Researcher: The target is a thioesterase domain-containing protein from Dikarya, with this sequence: MTLKNDLASKRRRTRSDYPFHIEYQTRWLDNDMYSHLNNTIYPVLFDSIVNTYLIKHCRLNPFTRSSSSSSNTNSGSSATQIGIIVSAFCDYFASVSFPDVLDLGLRVSKLGSSSVTYEVGVFRKGEEDVKVVGGYTHVFVPRETMRPVKGGMEGRIREGLEKLVVDGSNESKPKL

The starting design is a 75-residue minibinder: SLSEEEKEKKAEEMAREFAKYVVELKRNIGSERAQEAFEKAMKIEQAAALIFGDPEDMQEFLRKLVRYVREEAAQ

In silico complex, binder last:
Amino acid sequence: MTLKNDLASKRRRTRSDYPFHIEYQTRWLDNDMYSHLNNTIYPVLFDSIVNTYLIKHCRLNPFTRSSSSSSNTNSGSSATQIGIIVSAFCDYFASVSFPDVLDLGLRVSKLGSSSVTYEVGVFRKGEEDVKVVGGYTHVFVPRETMRPVKGGMEGRIREGLEKLVVDGSNESKPKL
Amino acid sequence: SLSEEEKEKKAEEMAREFAKYVVELKRNIGSERAQEAFEKAMKIEQAAALIFGDPEDMQEFLRKLVRYVREEAAQ
């Protein structure tokens, strides 16, 4: 059962609890209905900030950003891992709506050998209180097999994710 | 890889299933049922990203998500 203390702690999140932030301009295309972005878009927002980080800081693009055909000289084995979502959660404290500008904060609450649990804080730009705290767990697998490997996540992925670990909740210590 | 017609049919099916879970989530806020529905919605969104790797295809899928959630919620 989810503990009430966990929700109370999440309600008090601030931007400083998150090492990485992006600004997200809600778009009319995200919901051209002009109702608020209550519960319908948060999976997409979480995926957006996580994938932004993975692309920029782990050099991992889960979309077809590699050449539209295989590169001319690609001799690697299963060189690219992707994260597969195995669990997720979302706690709502207040709503936001289009055309709000959102600050999305990202941290890693748990980092294992093949797995990582992200936490995302959603803030309305200009306001201090968190509106939503949610997240999910990735397990990194090769695209070809879709199963974890003995060595766990690739070093470039781990190194990038370690920068998001806030308090030493990293269960696999990085090499410094 | 999927043909254009197969992608469209799959996108529609996945968006409709997503809509059901999101509406279930909204109706059960604060319960384990809501967390399970959110998890299922999240997994569908990721599966779509894996199937529709082209940004244009993914954008179309997101439009269907929003549309079908609204339709489902209105029922």

How does it sit on the target?

Modeller: Nothing here comes from an assay; the structures and all effects on binding are a model's predictions. The binder has three helices, and helix 2 supplies most of the interface. Its Phe38 and Met42 lie between a target helix, around Pro43, and a target strand, around Ala88. Its Gln35, Glu39 and Gln46 hydrogen-bond to that strand's backbone, while its Glu45 sits beside target Asp47. Binder helix 1 meets target Asn39, Thr40 and Tyr92, and helix 3 reaches target Met33.

Researcher: What does the first step, E45D in helix 2, do?

Modeller: It scores below the starting design, which stays the running best. Binder Glu45 lies against target Asp47, pairing two negative charges. Aspartate keeps that charge on a shorter side chain, perhaps with less freedom to turn away. The variant has no reliable predicted placement, so its contacts cannot confirm this.

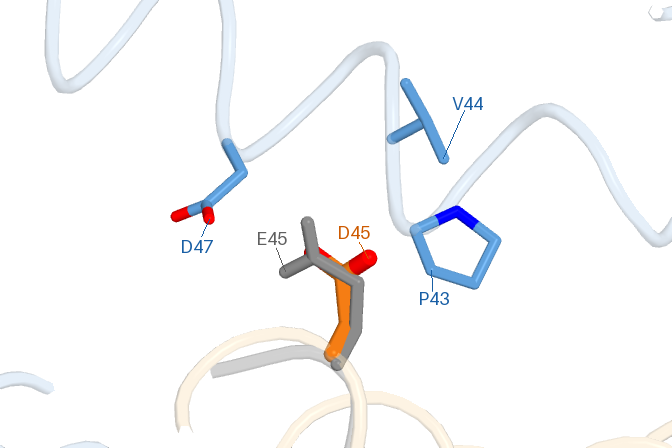
The E45D site, with the old side chain in gray, the new one in orange, and target Pro43, Val44 and Asp47 in blue. These views use one predicted model apiece and draw its polar contacts as dashes; the text counts only contacts that most of the models share.

Researcher: And Q46G, one position along?

Modeller: That scores far above the start and becomes the running best. Binder Gln46 hydrogen-bonds to the backbone of target Gly83 and Ile85, whereas glycine only grazes target Asp47 and Ile85. Other helix 2 residues gain contacts: Glu45 with target Pro43, Ala49 with target Pro62, and Leu50 with target Ile82. Binder Arg70 leaves target Met33. Removing the side chain probably lets the helix settle closer, which outweighs the lost hydrogen bonds.

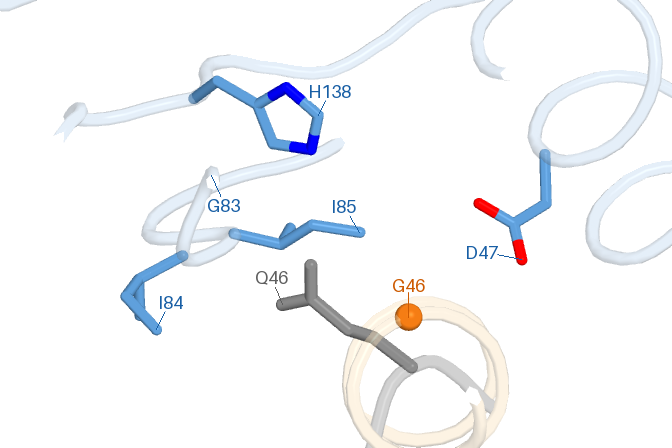
Q46G beside target Asp47, Gly83, Ile84, Ile85 and His138.

Researcher: With Gly46 in place, how does E45Y fare?

Modeller: It is predicted to stabilize the complex and is carried forward. Tyrosine touches the same target residues as glutamate, Pro43, Val44 and Asp47, but brings no negative charge and offers a broad ring for packing. Relief of repulsion is a likely reason, consistent with aspartate's poor showing. Binder Val22, Leu25 and Lys26 also gain contact with target Asn39.

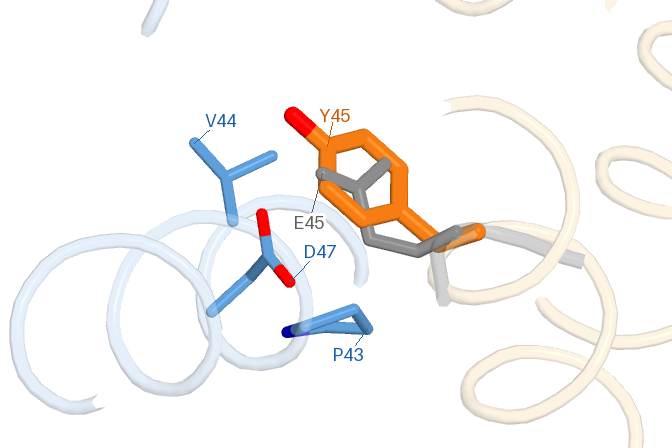
E45Y with target Pro43, Val44 and Asp47.

Researcher: What about L25Q in helix 1?

Modeller: It scores about level with the running best, so it is not kept. Binder Leu25 rests on target Asn39; glutamine instead lies against target Tyr92 and hydrogen-bonds to it. Binder Val69 picks up target Leu37, while binder Met58 loses target Phe63. The gains and losses appear to cancel.

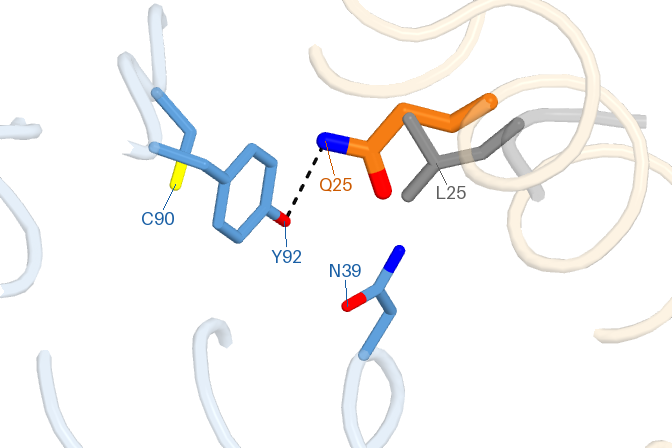
L25Q near target Asn39, Cys90 and Tyr92.

Researcher: What happens with G46L?

Modeller: Leucine is predicted to destabilize the complex greatly, and glycine stays. Where binder Gly46 just brushes target Ile85, leucine presses against target Asp47, Ile85 and Tyr136. Elsewhere, binder Val22 loses target Thr40, binder Leu50 loses target Ile82, and the salt bridge from binder Asp54 to target Arg65 breaks. Since both glutamine and leucine do much worse than glycine, the trouble is probably bulk holding the helix away, whatever its polarity.

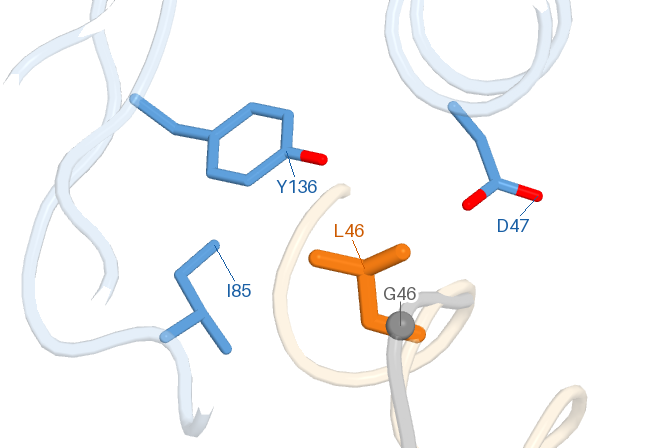
G46L among target Asp47, Ile85 and Tyr136.

Researcher: How do M14F in helix 1 and F38A and M42F in helix 2 do together?

Modeller: They score far below the running best and are dropped. Binder Met14 has no consistent target contact, but binder Phe38 and Met42 both cover target Pro43, Phe46 and Ala88. Alanine would leave a gap in this hydrophobic patch, and a rigid ring may not fit where flexible methionine does. The variant cannot be placed with confidence, and no single substitution can be blamed.

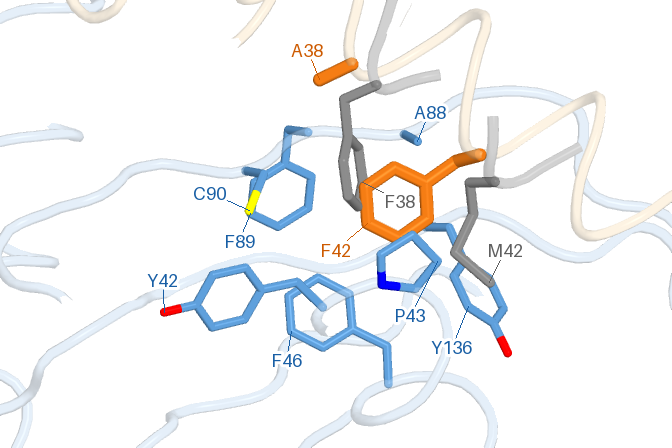
M42F and F38A with target residues including Pro43, Phe46, Ala88 and Tyr136.

Researcher: And R70F, over in helix 3?

Modeller: This one scores below the running best, so arginine remains. In the running best, binder Arg70 forms a salt bridge with target Asp32. Phenylalanine cannot pair with that charge and hardly reaches target Leu29, so it seems to give up a polar interaction for very little packing. The binder's Asp54 salt bridge and its Pro55 contact with target Phe63 also disappear.

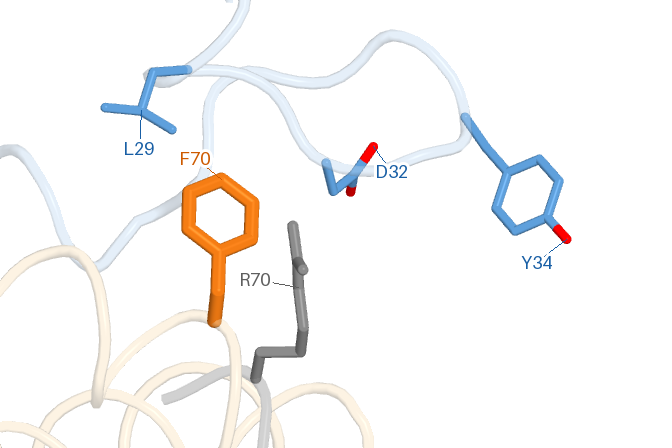
R70F alongside target Leu29, Asp32 and Tyr34.

Researcher: What does the neighbouring substitution V69R do?

Modeller: Predicted stability is essentially unchanged, and valine stays. Binder Val69 touches target Thr40; arginine keeps that contact and adds a hydrogen bond, while binder Lys26 loses target Asn39. The new bond may only repay the cost of ordering a long, well-hydrated side chain.

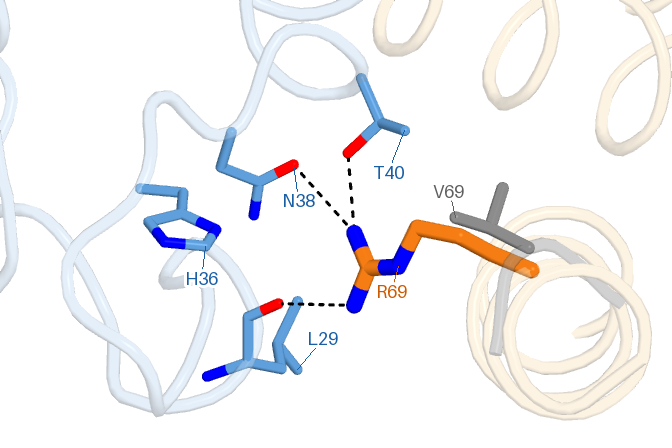
V69R near target Leu29, His36, Asn38 and Thr40.

Researcher: Back in helix 2, how does E39S compare?

Modeller: It scores about the same and is not adopted. Both glutamate and serine hydrogen-bond to the backbone of target Ala88, which may explain the tolerance. Serine gives up contact with target Ser87, and binder Lys43 loses its hydrogen bond to target Val86, without an evident net cost.

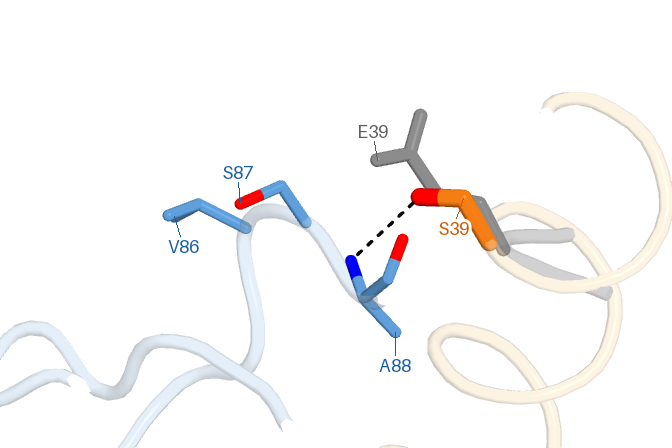
E39S beside target Val86, Ser87 and Ala88.

Researcher: What about D54V, in the loop after helix 2?

Modeller: The score hardly moves, so the running best stands. Binder Asp54's salt bridge with target Arg65 gives way to valine packing against the same arginine, and binder Leu25 shifts from target Asn39 to Tyr92. That salt bridge seems to be worth little, as is common where water competes for the charges.

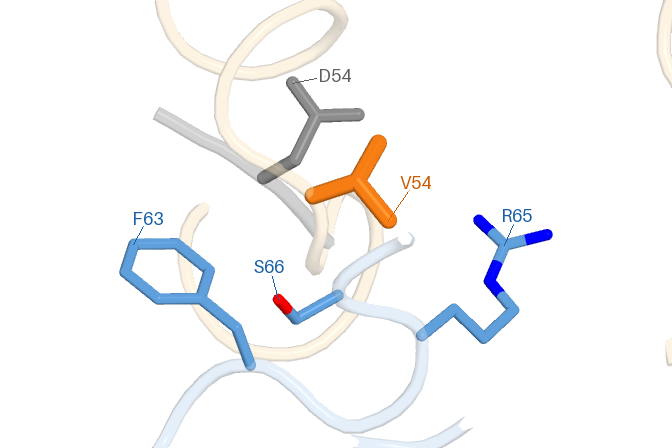
D54V with target Phe63, Arg65 and Ser66.

Researcher: The next step combines Q35V and K43T in helix 2 with M58I in helix 3. What comes of it?

Modeller: The combination is predicted to destabilize the complex severely and is discarded. Binder Gln35 hydrogen-bonds to target Asp91 and the backbone of target Cys90, binder Lys43 bonds to the backbone of target Val86, and binder Met58 rests on target Phe63. Valine cannot make glutamine's bonds, and all three replacements branch near the backbone, which helices tend to disfavor. Either effect could matter, but there is no dependable modelled arrangement, and the substitutions are not tested separately.

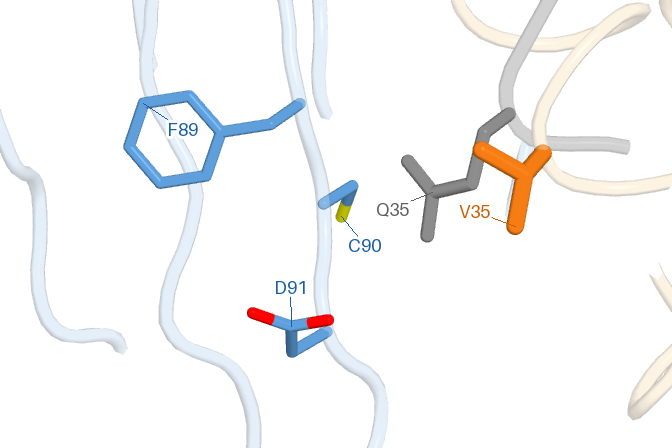
Q35V next to target Phe89, Cys90 and Asp91.

Researcher: How does A73N fare, near the end of helix 3?

Modeller: It scores on a par with the running best and is left out. Binder Ala73 has no lasting contact with the target, and asparagine only skims target His36, probably too lightly to matter.

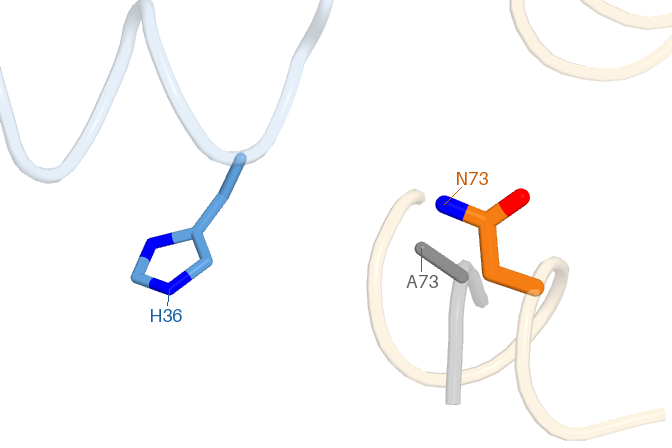
A73N and target His36.

Researcher: And A73K at the same position?

Modeller: Again there is no clear change in score, and alanine stays. Unlike alanine, lysine reaches target Tyr34, though binder Lys26 loses target Asn39. A flexible contact at the rim seems to add little.

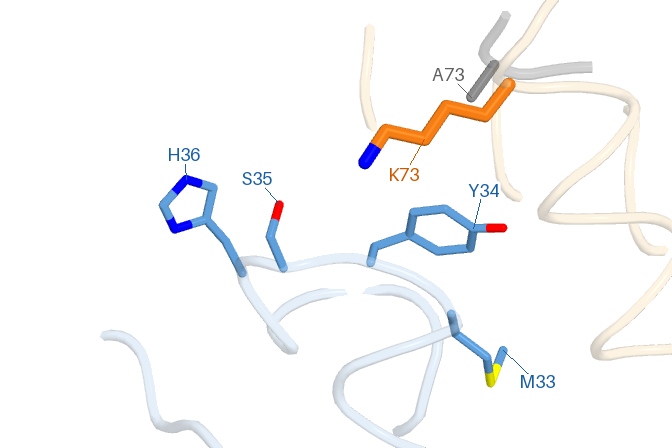
A73K beside target Met33, Tyr34, Ser35 and His36.

Researcher: What do L50Q, G53F and P55M do, around the turn from helix 2 to helix 3?

Modeller: Together they leave predicted stability about where it is, and none is kept. Binder position 50 trades packing against target Ile82 for a backbone hydrogen bond with target Arg143. Binder Phe53 loses glycine's faint contacts, while Met55 touches target Phe63 as proline does. Binder Ile51 gains target Ile84 and Met146, but helix 1 lets go of target Asn39. The contacts seem to be redistributed without net benefit.

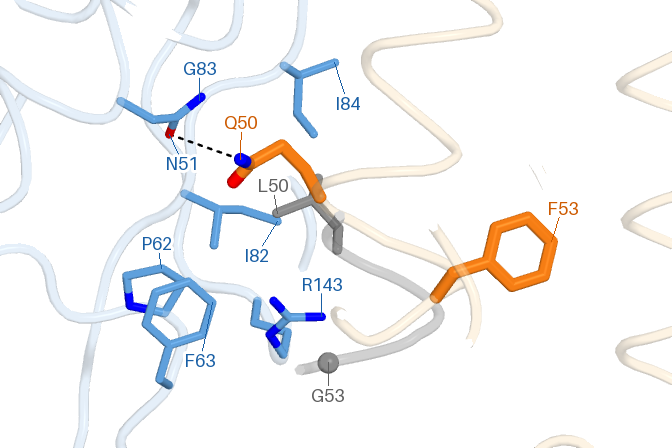
L50Q and G53F with target residues including Phe63, Ile82, Ile84 and Arg143.

Researcher: What is the effect of V22R in helix 1?

Modeller: It is predicted to destabilize the complex, so valine is retained. Binder Val22 sits against target Asn39 and Thr40, and arginine keeps only Thr40. Binder Lys26, Ile29 and Pro55 also lose target Asn39, Tyr92 and Phe63, respectively. A long, charged side chain may disturb the seating of helix 1 where a compact one fits.

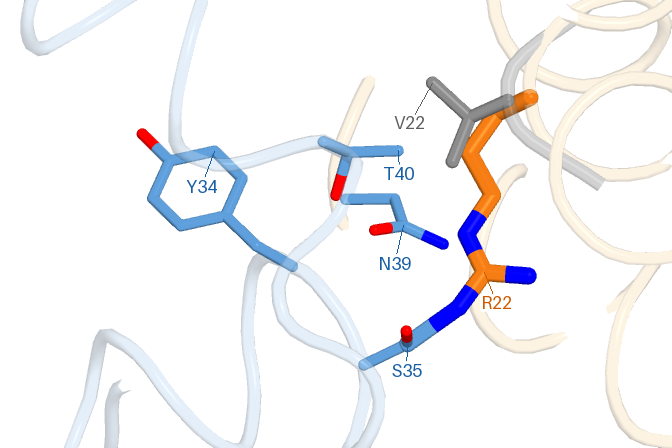
V22R near target Tyr34, Ser35, Asn39 and Thr40.

Researcher: Returning to the loop, what about D54L?

Modeller: It roughly ties with the running best and is not taken up. Leucine gives up the salt bridge to target Arg65 and makes only glancing contact with target Phe63, while some helix 1 contacts move from target Asn39 to Leu37 and Tyr92. As with valine, the charge here looks dispensable.

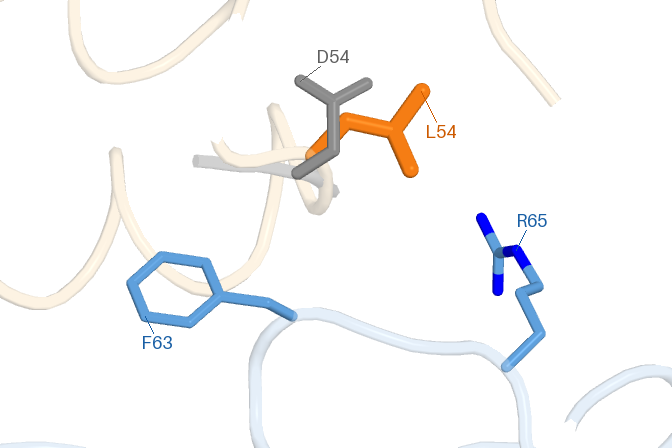
D54L with target Phe63 and Arg65.

Researcher: And A73T?

Modeller: It scores neither clearly above nor below, so alanine remains. Neither residue holds a steady contact with the target. With asparagine and lysine also neutral, binder position 73 appears to have little influence.

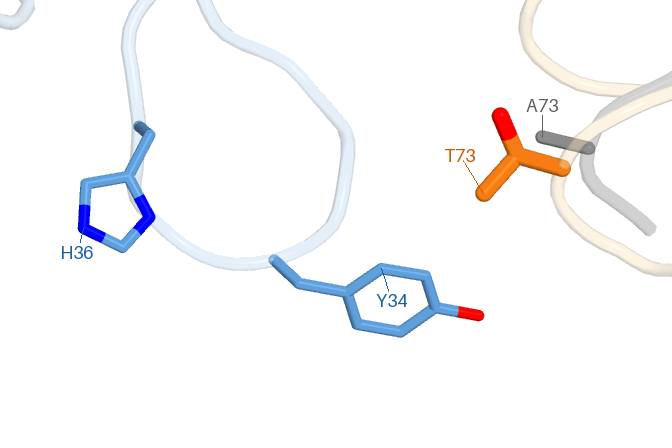
A73T near target Tyr34 and His36.

Researcher: How do F18M, L25Q and K26G do together in helix 1?

Modeller: They score above the running best, and all three are carried forward. Binder Met18 keeps phenylalanine's contact with target Pro43. Binder Gln25 exchanges target Asn39 for packing and a hydrogen bond with target Tyr92, and Gly26 retains only a trace of lysine's contact with target Asn39. In binder helix 3, Leu65 gains target Thr40 and Val66 gains target Asp32, while Pro55 and Met58 leave target Phe63; the binder's Asp54 salt bridge also goes. Smaller side chains may let the helices reseat. L25Q alone is neutral, so the gain presumably needs at least one of the other two substitutions.

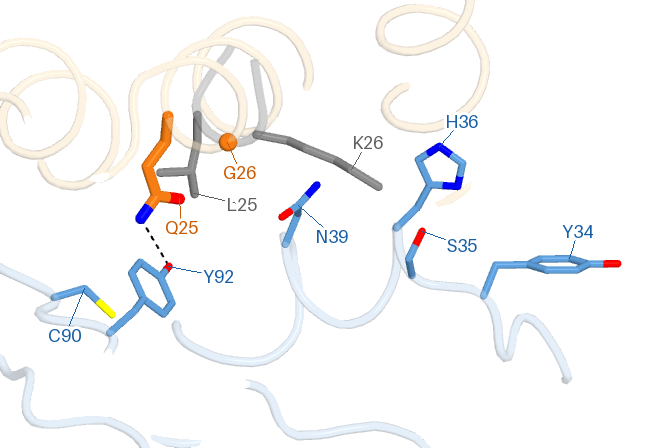
K26G and L25Q with target residues including Tyr34, Asn39 and Tyr92.

Researcher: Which design is best overall?

Modeller: The one carrying F18M, L25Q, K26G, E45Y and Q46G, which scores far above the start and has a confidently predicted interface: SLSEEEKEKKAEEMAREMAKYVVEQGRNIGSERAQEAFEKAMKIYGAAALIFGDPEDMQEFLRKLVRYVREEAAQ

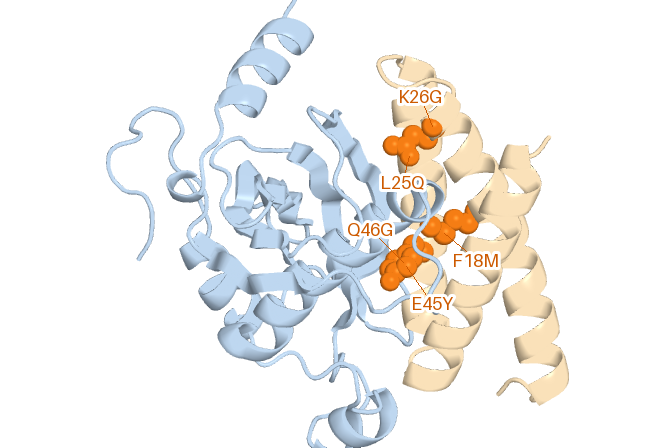
The whole final complex, with the target in pale blue, the binder in pale orange, and side chains that differ from the start as orange spheres.

Researcher: So what does this target want from a binder?

Modeller: The predictions favor a helix lying close against the target's helix and strand. Binder Phe38 and Met42 cover the hydrophobic patch around target Pro43 and Ala88, while binder Gln35, Glu39 and Lys43 hydrogen-bond to the strand's backbone. Serine also serves at binder position 39, and the evidence for the other four comes from grouped substitutions. Binder position 46 does best as glycine, and position 45 as an uncharged aromatic residue beside target Asp47.

On the binder's flanks, the predictions favor compact Val22, arginine over phenylalanine at 70, and Met18, Gln25 and Gly26 as a set. Binder positions 54, 69 and 73 tolerate the replacements tried. The choices to avoid are bulk at 46, negative charge at 45, arginine at 22, and replacing several of helix 2's central packing or hydrogen-bonding residues at once.